# Tuning a minibinder along a strand of acylphosphatase

The target was an acylphosphatase from Pleosporales, possibly a single domain of the protein, and the starting design was an 87-residue minibinder. All structures and binding effects described here were computed, and none was measured.

Target sequence: MSDKRISFKVDGEVQGVNFRSFTQKQAKSIGVTGFVSNASDGTVQGEAQGSEDKIKEFIQHLNKGPSAASVSGVEHNDISSKSGESGFNVQ

Starting binder sequence: SPYPAAEVKRDKDGYVEITLFEGGVRSSVYMPPPPSSEELIRKLEEQARKIREAYRRGGADSEEYRRLAEEFRRLIRELKEEVRRAQ

Predicted complex (target, then binder):
Amino acid sequence: MSDKRISFKVDGEVQGVNFRSFTQKQAKSIGVTGFVSNASDGTVQGEAQGSEDKIKEFIQHLNKGPSAASVSGVEHNDISSKSGESGFNVQ
Amino acid sequence: SPYPAAEVKRDKDGYVEITLFEGGVRSSVYMPPPPSSEELIRKLEEQARKIREAYRRGGADSEEYRRLAEEFRRLIRELKEEVRRAQ
Repeated sequence: MSDKRISFKVDGEVQGVNFRSFTQKQAKSIGVTGFVSNASDGTVQGEAQGSEDKIKEFIQHLNKGPSAASVSGVEHNDISSKSGESGFNVQ
Repeated sequence: SPYPAAEVKRDKDGYVEITLFEGGVRSSVYMPPPPSSEELIRKLEEQARKIREAYRRGGADSEEYRRLAEEFRRLIRELKEEVRRAQ
């Protein structure tokens, strides 16, 4: 059974509120690999890979966000998986 | 998997997840409860049903499917903007 990989984009008041650190902590706890970064358009974006159930849990955490964030939505798309990836990085 | 080709789901807390299969990719948007968007959500649900029917008739590359998917994306964008404005 192969892992699922997504790209994601978090809209809202999501920069300057420790969103990337929050995301990394949740990803490590769940067991999802990938990365997260702040984008120039004010969103938080990245990629995440794991089992389907782990990815669903990860997306729900993104929609909550840290207490200081105000998330208006999480867009995500299936993308090709990577082999050999470990960890979840803040970029 | 393309099934369902389009879907609108709501949970007990009013969160909405909208899914569309297009171009070989399943894409979704998950958002907090939209304020006063009952008509728009109804339109999205109806459109999702039409997309599922079009998928059965001719698949995701048919002209019928593509036209319905374009309108679905427009409605999704409209709903996202309503949620954003309520923040």

In the starting model, the binder's third strand lay alongside a target strand. Binder R26, S28 and Y30 formed backbone hydrogen bonds with target D78, H76 and V74, respectively, while binder V25, S27 and V29 met target N77 or E75. Binder Y15 and Y30 reached a target helix around N63. From the binder's second helix, K80 formed salt bridges with target D11 and E75, and V83 rested on target S72. All mutations below were in the binder.

## Trial 1: V29S + M31F + P32K

In the third strand and the loop after it, binder V29 rested against target E75, while M31 and P32 only grazed the area around target N63 and S72. Predicted affinity was essentially unchanged, and the starting design was retained. Binder S29 and F31 made only glancing contacts, and K32 made no lasting one. The original side chains therefore seemed dispensable, although opposing effects could have cancelled.

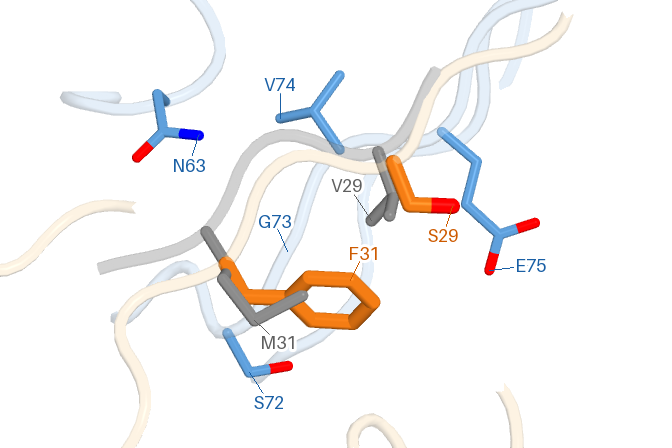
Binder M31F and V29S, with old side chains in gray and new ones in orange, beside target N63, S72, G73, V74 and E75 in blue. Each close-up shows one of several predicted models, with close polar atoms joined by dashes; the text counts only contacts that most of the models share.

## Trial 2: V25I

Binder V25, early in the third strand, leaned on target N77. Isoleucine was predicted to be tolerated without benefit and was not kept. It met the same asparagine, suggesting that one extra carbon on a branched side chain added little.

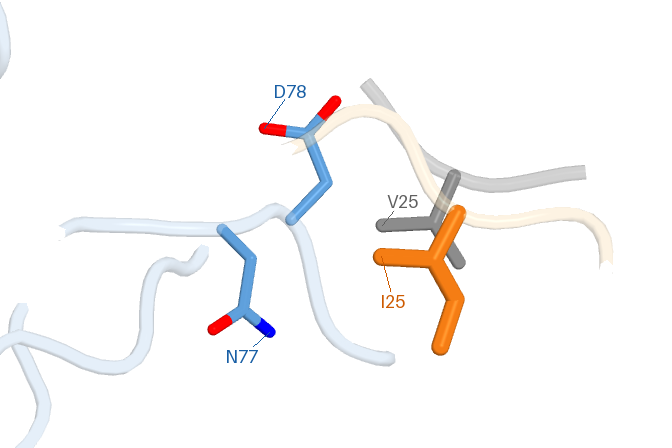
Binder V25I with target N77 and D78.

## Trial 3: V25Y

The same valine next to target N77 became tyrosine. This mutation was disfavored by the calculation and dropped. The binder could no longer be placed reliably on the target. Since valine and isoleucine both served, the position may suit a β-branched side chain, which forks next to the backbone and tends to support strands, better than a large ring.

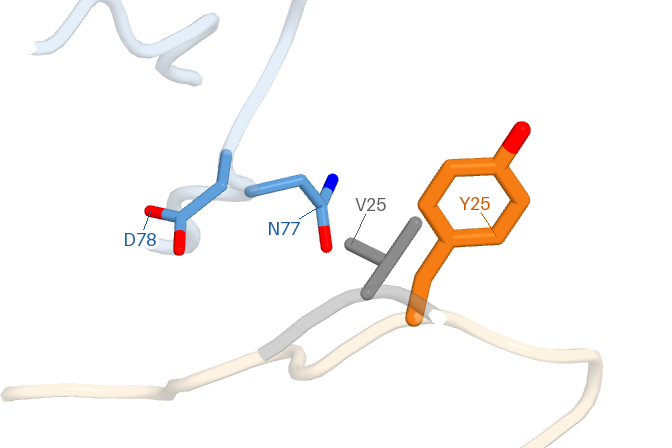
Binder V25Y with target N77 and D78.

## Trial 4: K80D

Binder K80, on the second helix, paired its positive charge with target D11 and E75. With aspartate there, predicted affinity fell, so lysine stayed. No dependable binding arrangement emerged. The likely cause was charge reversal, which would remove the salt bridges and face an acidic patch with another acid.

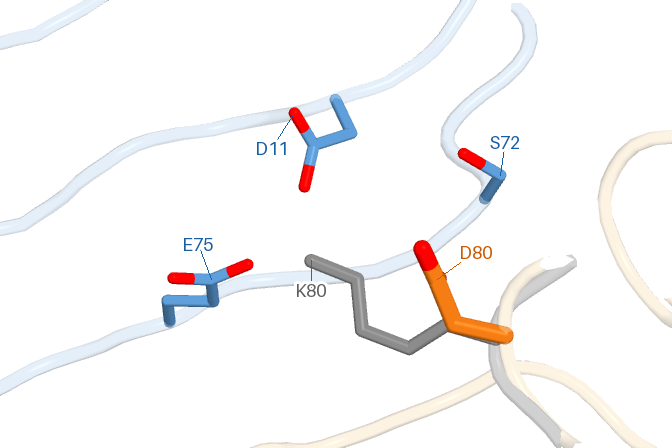
Binder K80D, laid onto the earlier design's pose, with target D11, S72 and E75.

## Trial 5: Y30E

Binder Y30 lay against I59, Q60 and N63 of the target helix, and its backbone hydrogen-bonded to target N63 and V74. Glutamate was computed to be unfavorable and was set aside. The modelled complex was too uncertain to show new contacts, but a charged group may have been costly so near the nonpolar target I59.

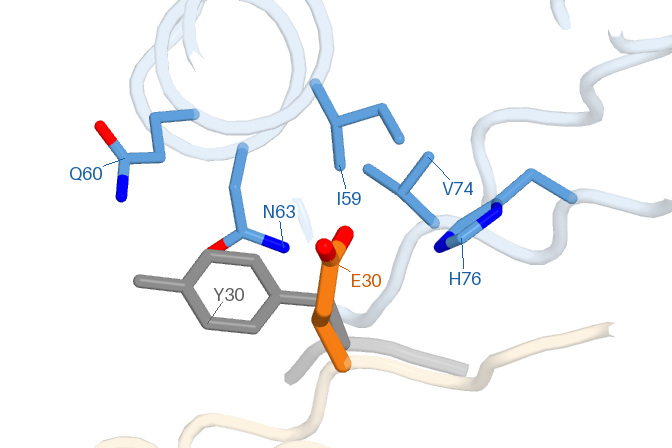
Binder Y30E, laid onto the earlier design's pose, with target I59, Q60, N63, V74 and H76.

## Trial 6: Y30T

Binder Y30, with its ring against the target helix, next became threonine. Predicted affinity rose sharply, making this the best design so far. Binder T30 gave up target Q60 but still nestled against target I59 and N63 and kept the backbone bond to target V74. A compact, uncharged, β-branched residue plausibly supported the strand pairing while fitting more easily beside the helix.

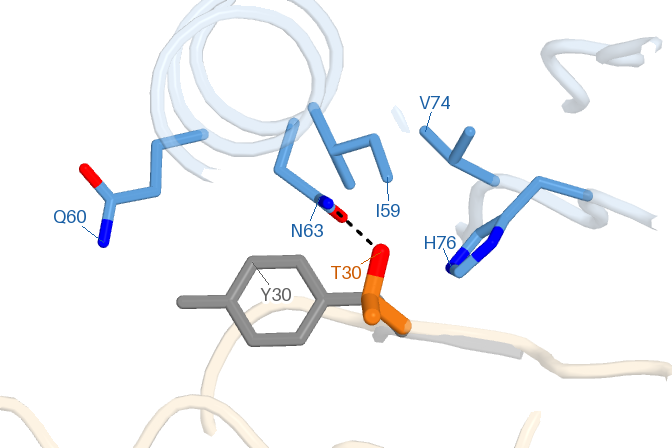
Binder Y30T with target I59, Q60, N63, V74 and H76.

## Trial 7: R26E + V29F + T30V

Along the third strand, binder R26 paired with the backbone of target D78, V29 touched target E75, and T30 met target I59, N63 and V74. The combination was predicted to be severely damaging and was discarded. It gave no trustworthy placement. Binder E26 might have repelled target D78, phenylalanine might have crowded the interface, or threonine's hydroxyl might have been missed. These possibilities could not be separated.

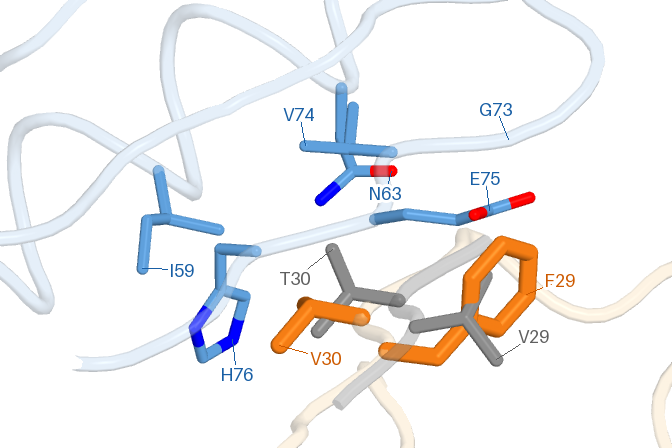
Binder T30V and V29F with target I59, N63, G73, V74, E75 and H76.

## Trial 8: S28Y + M31F + P32S

Binder S28 sat against target H76 and shared a backbone hydrogen bond with it, while M31 and P32 skimmed target N63, S72 and their neighbors. Together the mutations were predicted to diminish binding, and the set was not adopted. Binder Y28 kept serine's contacts, F31 settled onto target S72 and G73, and S32 brushed target N63. These contacts did not explain the decline.

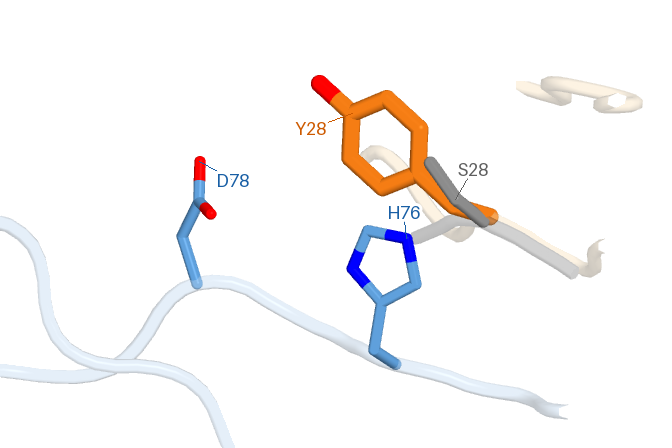
Binder S28Y with target H76 and D78.

## Trial 9: S28Y

Binder S28, the strand partner of target H76, was now mutated alone. Tyrosine was favored by the calculation and joined Y30T in the best design so far. It preserved both the backbone bond and the packing with target H76, perhaps offering the histidine a broader surface, although binder S27 lost its hydrogen bond to target N77. By comparison, the setback in trial 8 pointed to M31F, P32S or both in that combination.

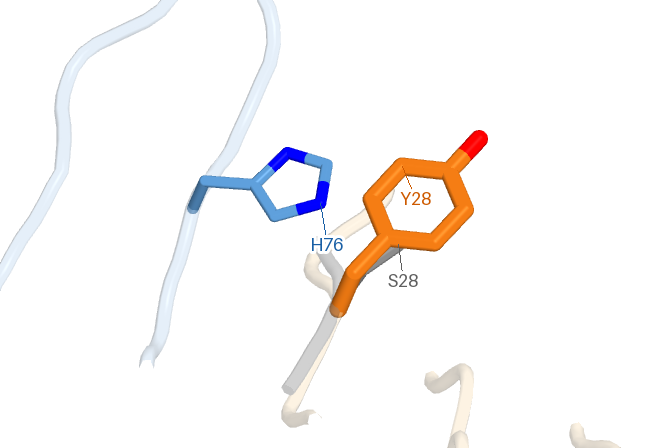
Binder S28Y with target H76.

## Trial 10: Y28S + T30E + P32R

In the updated model, binder Y28 lay on target H76, T30 hydrogen-bonded to target N63 and V74, and P32 pressed on target V71 and S72. Predicted affinity fell steeply with these mutations, and none was kept.

The strands stayed paired, but binder R32 found no stable partner and K80 lost its salt bridge to target D11. Binder K9 and R26 also came near the like charges of target K56 and K4, respectively. Undoing S28Y and installing the previously disfavored glutamate probably contributed, though no mutation was isolated.

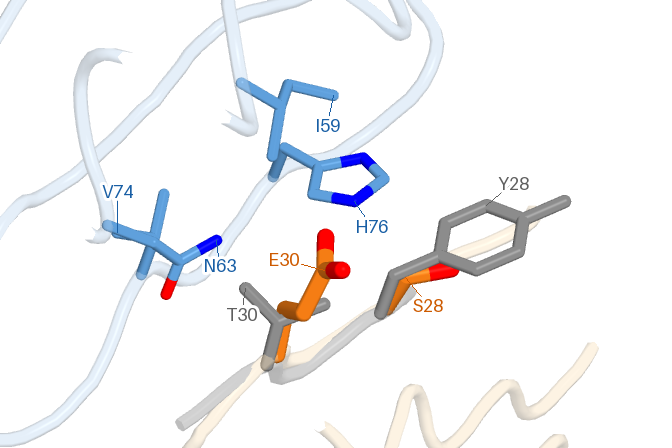
Binder T30E and Y28S with target I59, N63, V74 and H76.

## Trial 11: K43F

Binder K43, in the first helix, had no persistent contact with the target. Phenylalanine was strongly disfavored by the calculation and was rejected. The binder's position became uncertain, and no lost contact at this residue accounted for it. One possibility was that the hydrophobic ring disturbed the binder's own helix packing.

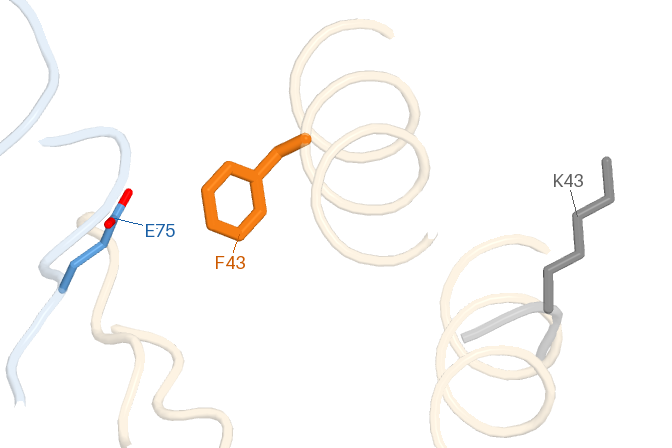
Binder K43F, laid onto the earlier design's pose, with target E75.

## Trial 12: T30M + K80S + R84T

Binder T30 bonded to target N63 and V74, while on the second helix K80 bridged target D11 and E75 and R84 grazed target S72. The set was computed to be highly unfavorable and went no further. No reliable complex was obtained. Serine could not replace lysine's charge, and methionine lacked threonine's shape and hydroxyl, so both the helix and strand contacts may have suffered.

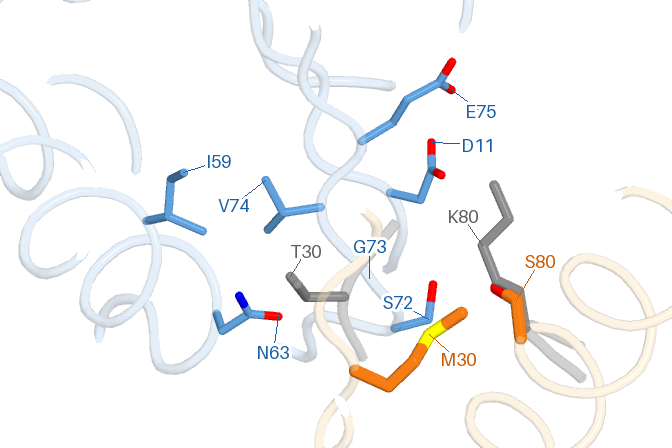
Binder T30M and K80S with target D11, I59, N63, S72, G73, V74 and E75.

## Trial 13: R26P

In the best design so far, binder R26 only lightly touched target H76, N77 and D78. Proline was predicted to diminish binding greatly, so arginine remained. The backbone of binder P26 hydrogen-bonded to target N77, and S27 regained its bond there, but binder V25 lost its packing on that residue. Proline lacks a backbone NH and restricts backbone angles, so it probably distorted this end of the strand.

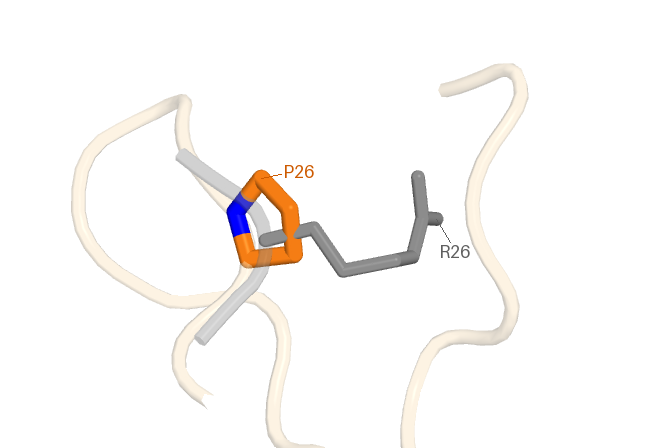
Binder R26P, with no target residue close enough to be drawn.

## Trial 14: Q47K

Binder Q47 sat in the first helix without a regular target partner. The calculation was indifferent to lysine, which was not carried forward. Binder K47 also stayed clear of the target, and exchanging one long, polar, helix-compatible residue for another presumably left the fold alone.

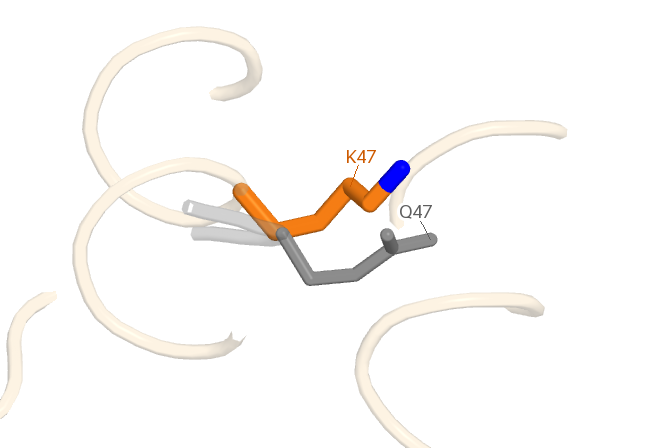
Binder Q47K, with no target residue near enough to appear.

## Trial 15: Y28H + M31D + K80R

Binder Y28 paired with target H76, M31 skimmed target N63, S72 and G73, and K80 engaged target D11 and E75. These mutations were predicted to be very damaging and were abandoned. The binder adopted a different placement, with H28 bonded to the backbone of target S72, R80 resting on that serine, and D31 lacking a consistent partner. Keeping a positive charge at position 80 did not preserve the salt bridges here, but the shift could not be assigned to any one mutation.

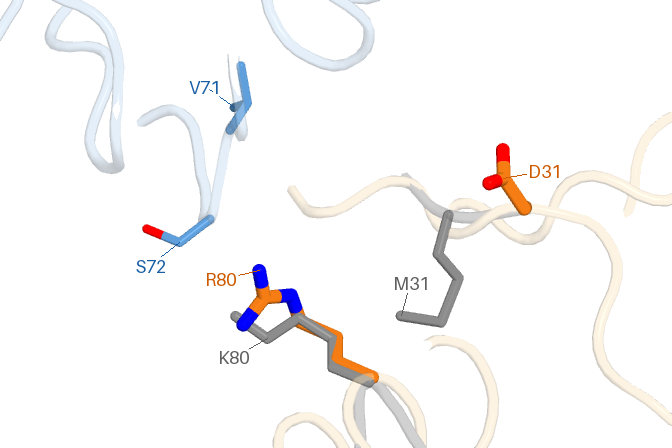
Binder K80R and M31D, with the old binder laid onto the new pose, beside target V71 and S72.

## Trial 16: M31W

Binder M31, at the end of the third strand, made only faint contact with target N63, S72 and G73. Tryptophan brought a large fall in predicted affinity, and methionine was retained. The model gave no credible docking arrangement. Phenylalanine had been tolerated in one combination and disfavored in another, so the still larger ring may have exceeded the available room.

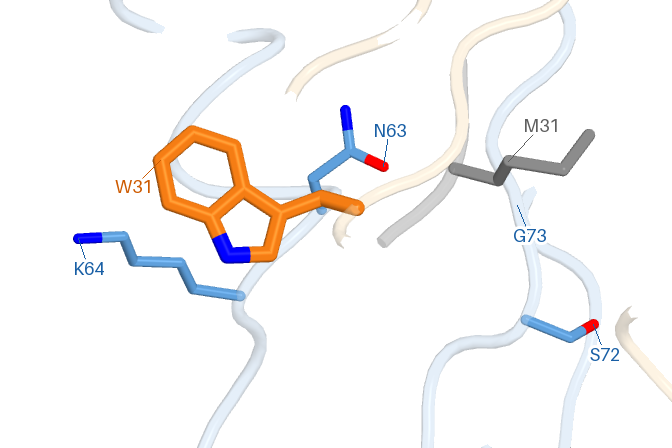
Binder M31W with target N63, K64, S72 and G73.

## Trial 17: Y15L

Binder Y15 reached from the second strand to target N63. Leucine left predicted binding about level and was not adopted. It still lay against target N63, while binder S27 regained its hydrogen bond to target N77 and K80 added packing with target E75. The aromatic ring appeared unnecessary, and the extra contacts brought no computed advantage.

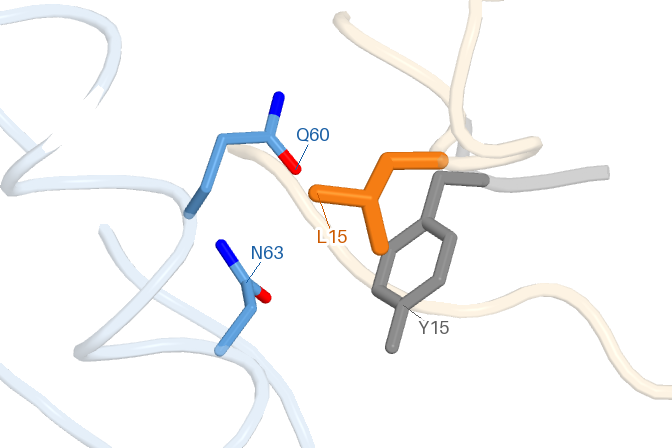
Binder Y15L with target Q60 and N63.

## Trial 18: F21I + S27K + P32A

Binder F21, in the second strand, had no sustained target contact, S27 brushed target H76 and N77, and the loop residue P32 rested on target V71 and S72. The combination was predicted to boost binding, and all three mutations were carried forward.

Binder I21 remained off the interface, K27 kept only light contacts, and A32 merely grazed target N63. Elsewhere, binder Y15 gained packing with target Q60, and T30 exchanged its earlier hydrogen bond to target N63 for one through its backbone, adding another to target H76. The benefit may have come indirectly from a small resettling of the sheet, with no single mutation shown to be responsible.

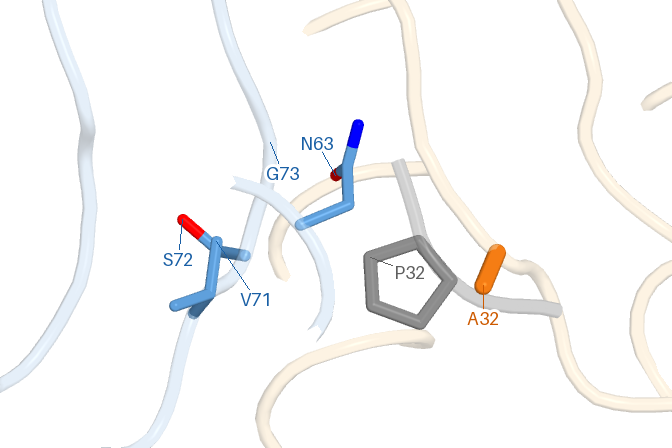
Binder P32A with target N63, V71, S72 and G73.

## The final design and what the target wants

The overall best design carried F21I + S27K + S28Y + Y30T + P32A. The calculation favored it by a wide margin over the start, and its interface was predicted with confidence.

Final binder sequence: SPYPAAEVKRDKDGYVEITLIEGGVRKYVTMAPPPSSEELIRKLEEQARKIREAYRRGGADSEEYRRLAEEFRRLIRELKEEVRRAQ

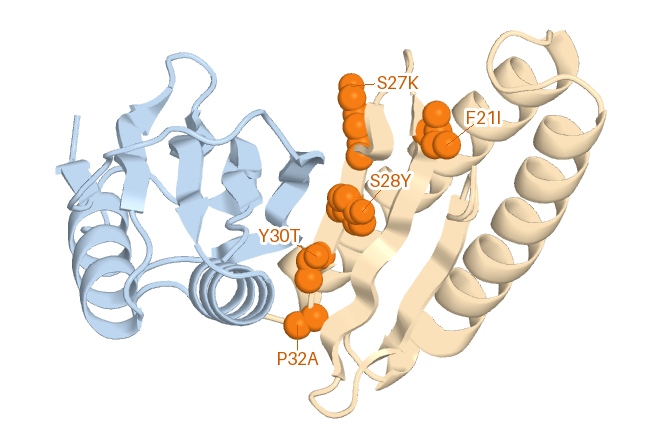
The whole final complex, with the target in pale blue, the binder in pale orange and side chains that differ from the start as orange spheres.

The predictions favored a binder strand paired with target V74 and H76 through binder positions 30 and 28. At position 30 they preferred threonine, small and able to hydrogen-bond beside target I59 and N63. At position 28 they preferred tyrosine to serine against target H76. They also favored lysine at binder position 80, facing the acidic target D11 and E75.

Around this core, valine or isoleucine served at binder position 25 against target N77, and tyrosine or leucine at position 15 against target N63. Binder V29 on target E75, V83 on target S72, and Q87 at target S70 and V71 completed the modelled interface, though none was tested alone. Binder I21, K27 and A32 were supported only as a group.

The predictions argued against acidic residues at binder positions 30 and 80, proline in the strand at 26, tyrosine at 25 and tryptophan at 31. They also disfavored phenylalanine at binder position 43, a reminder that a residue can matter without touching the target.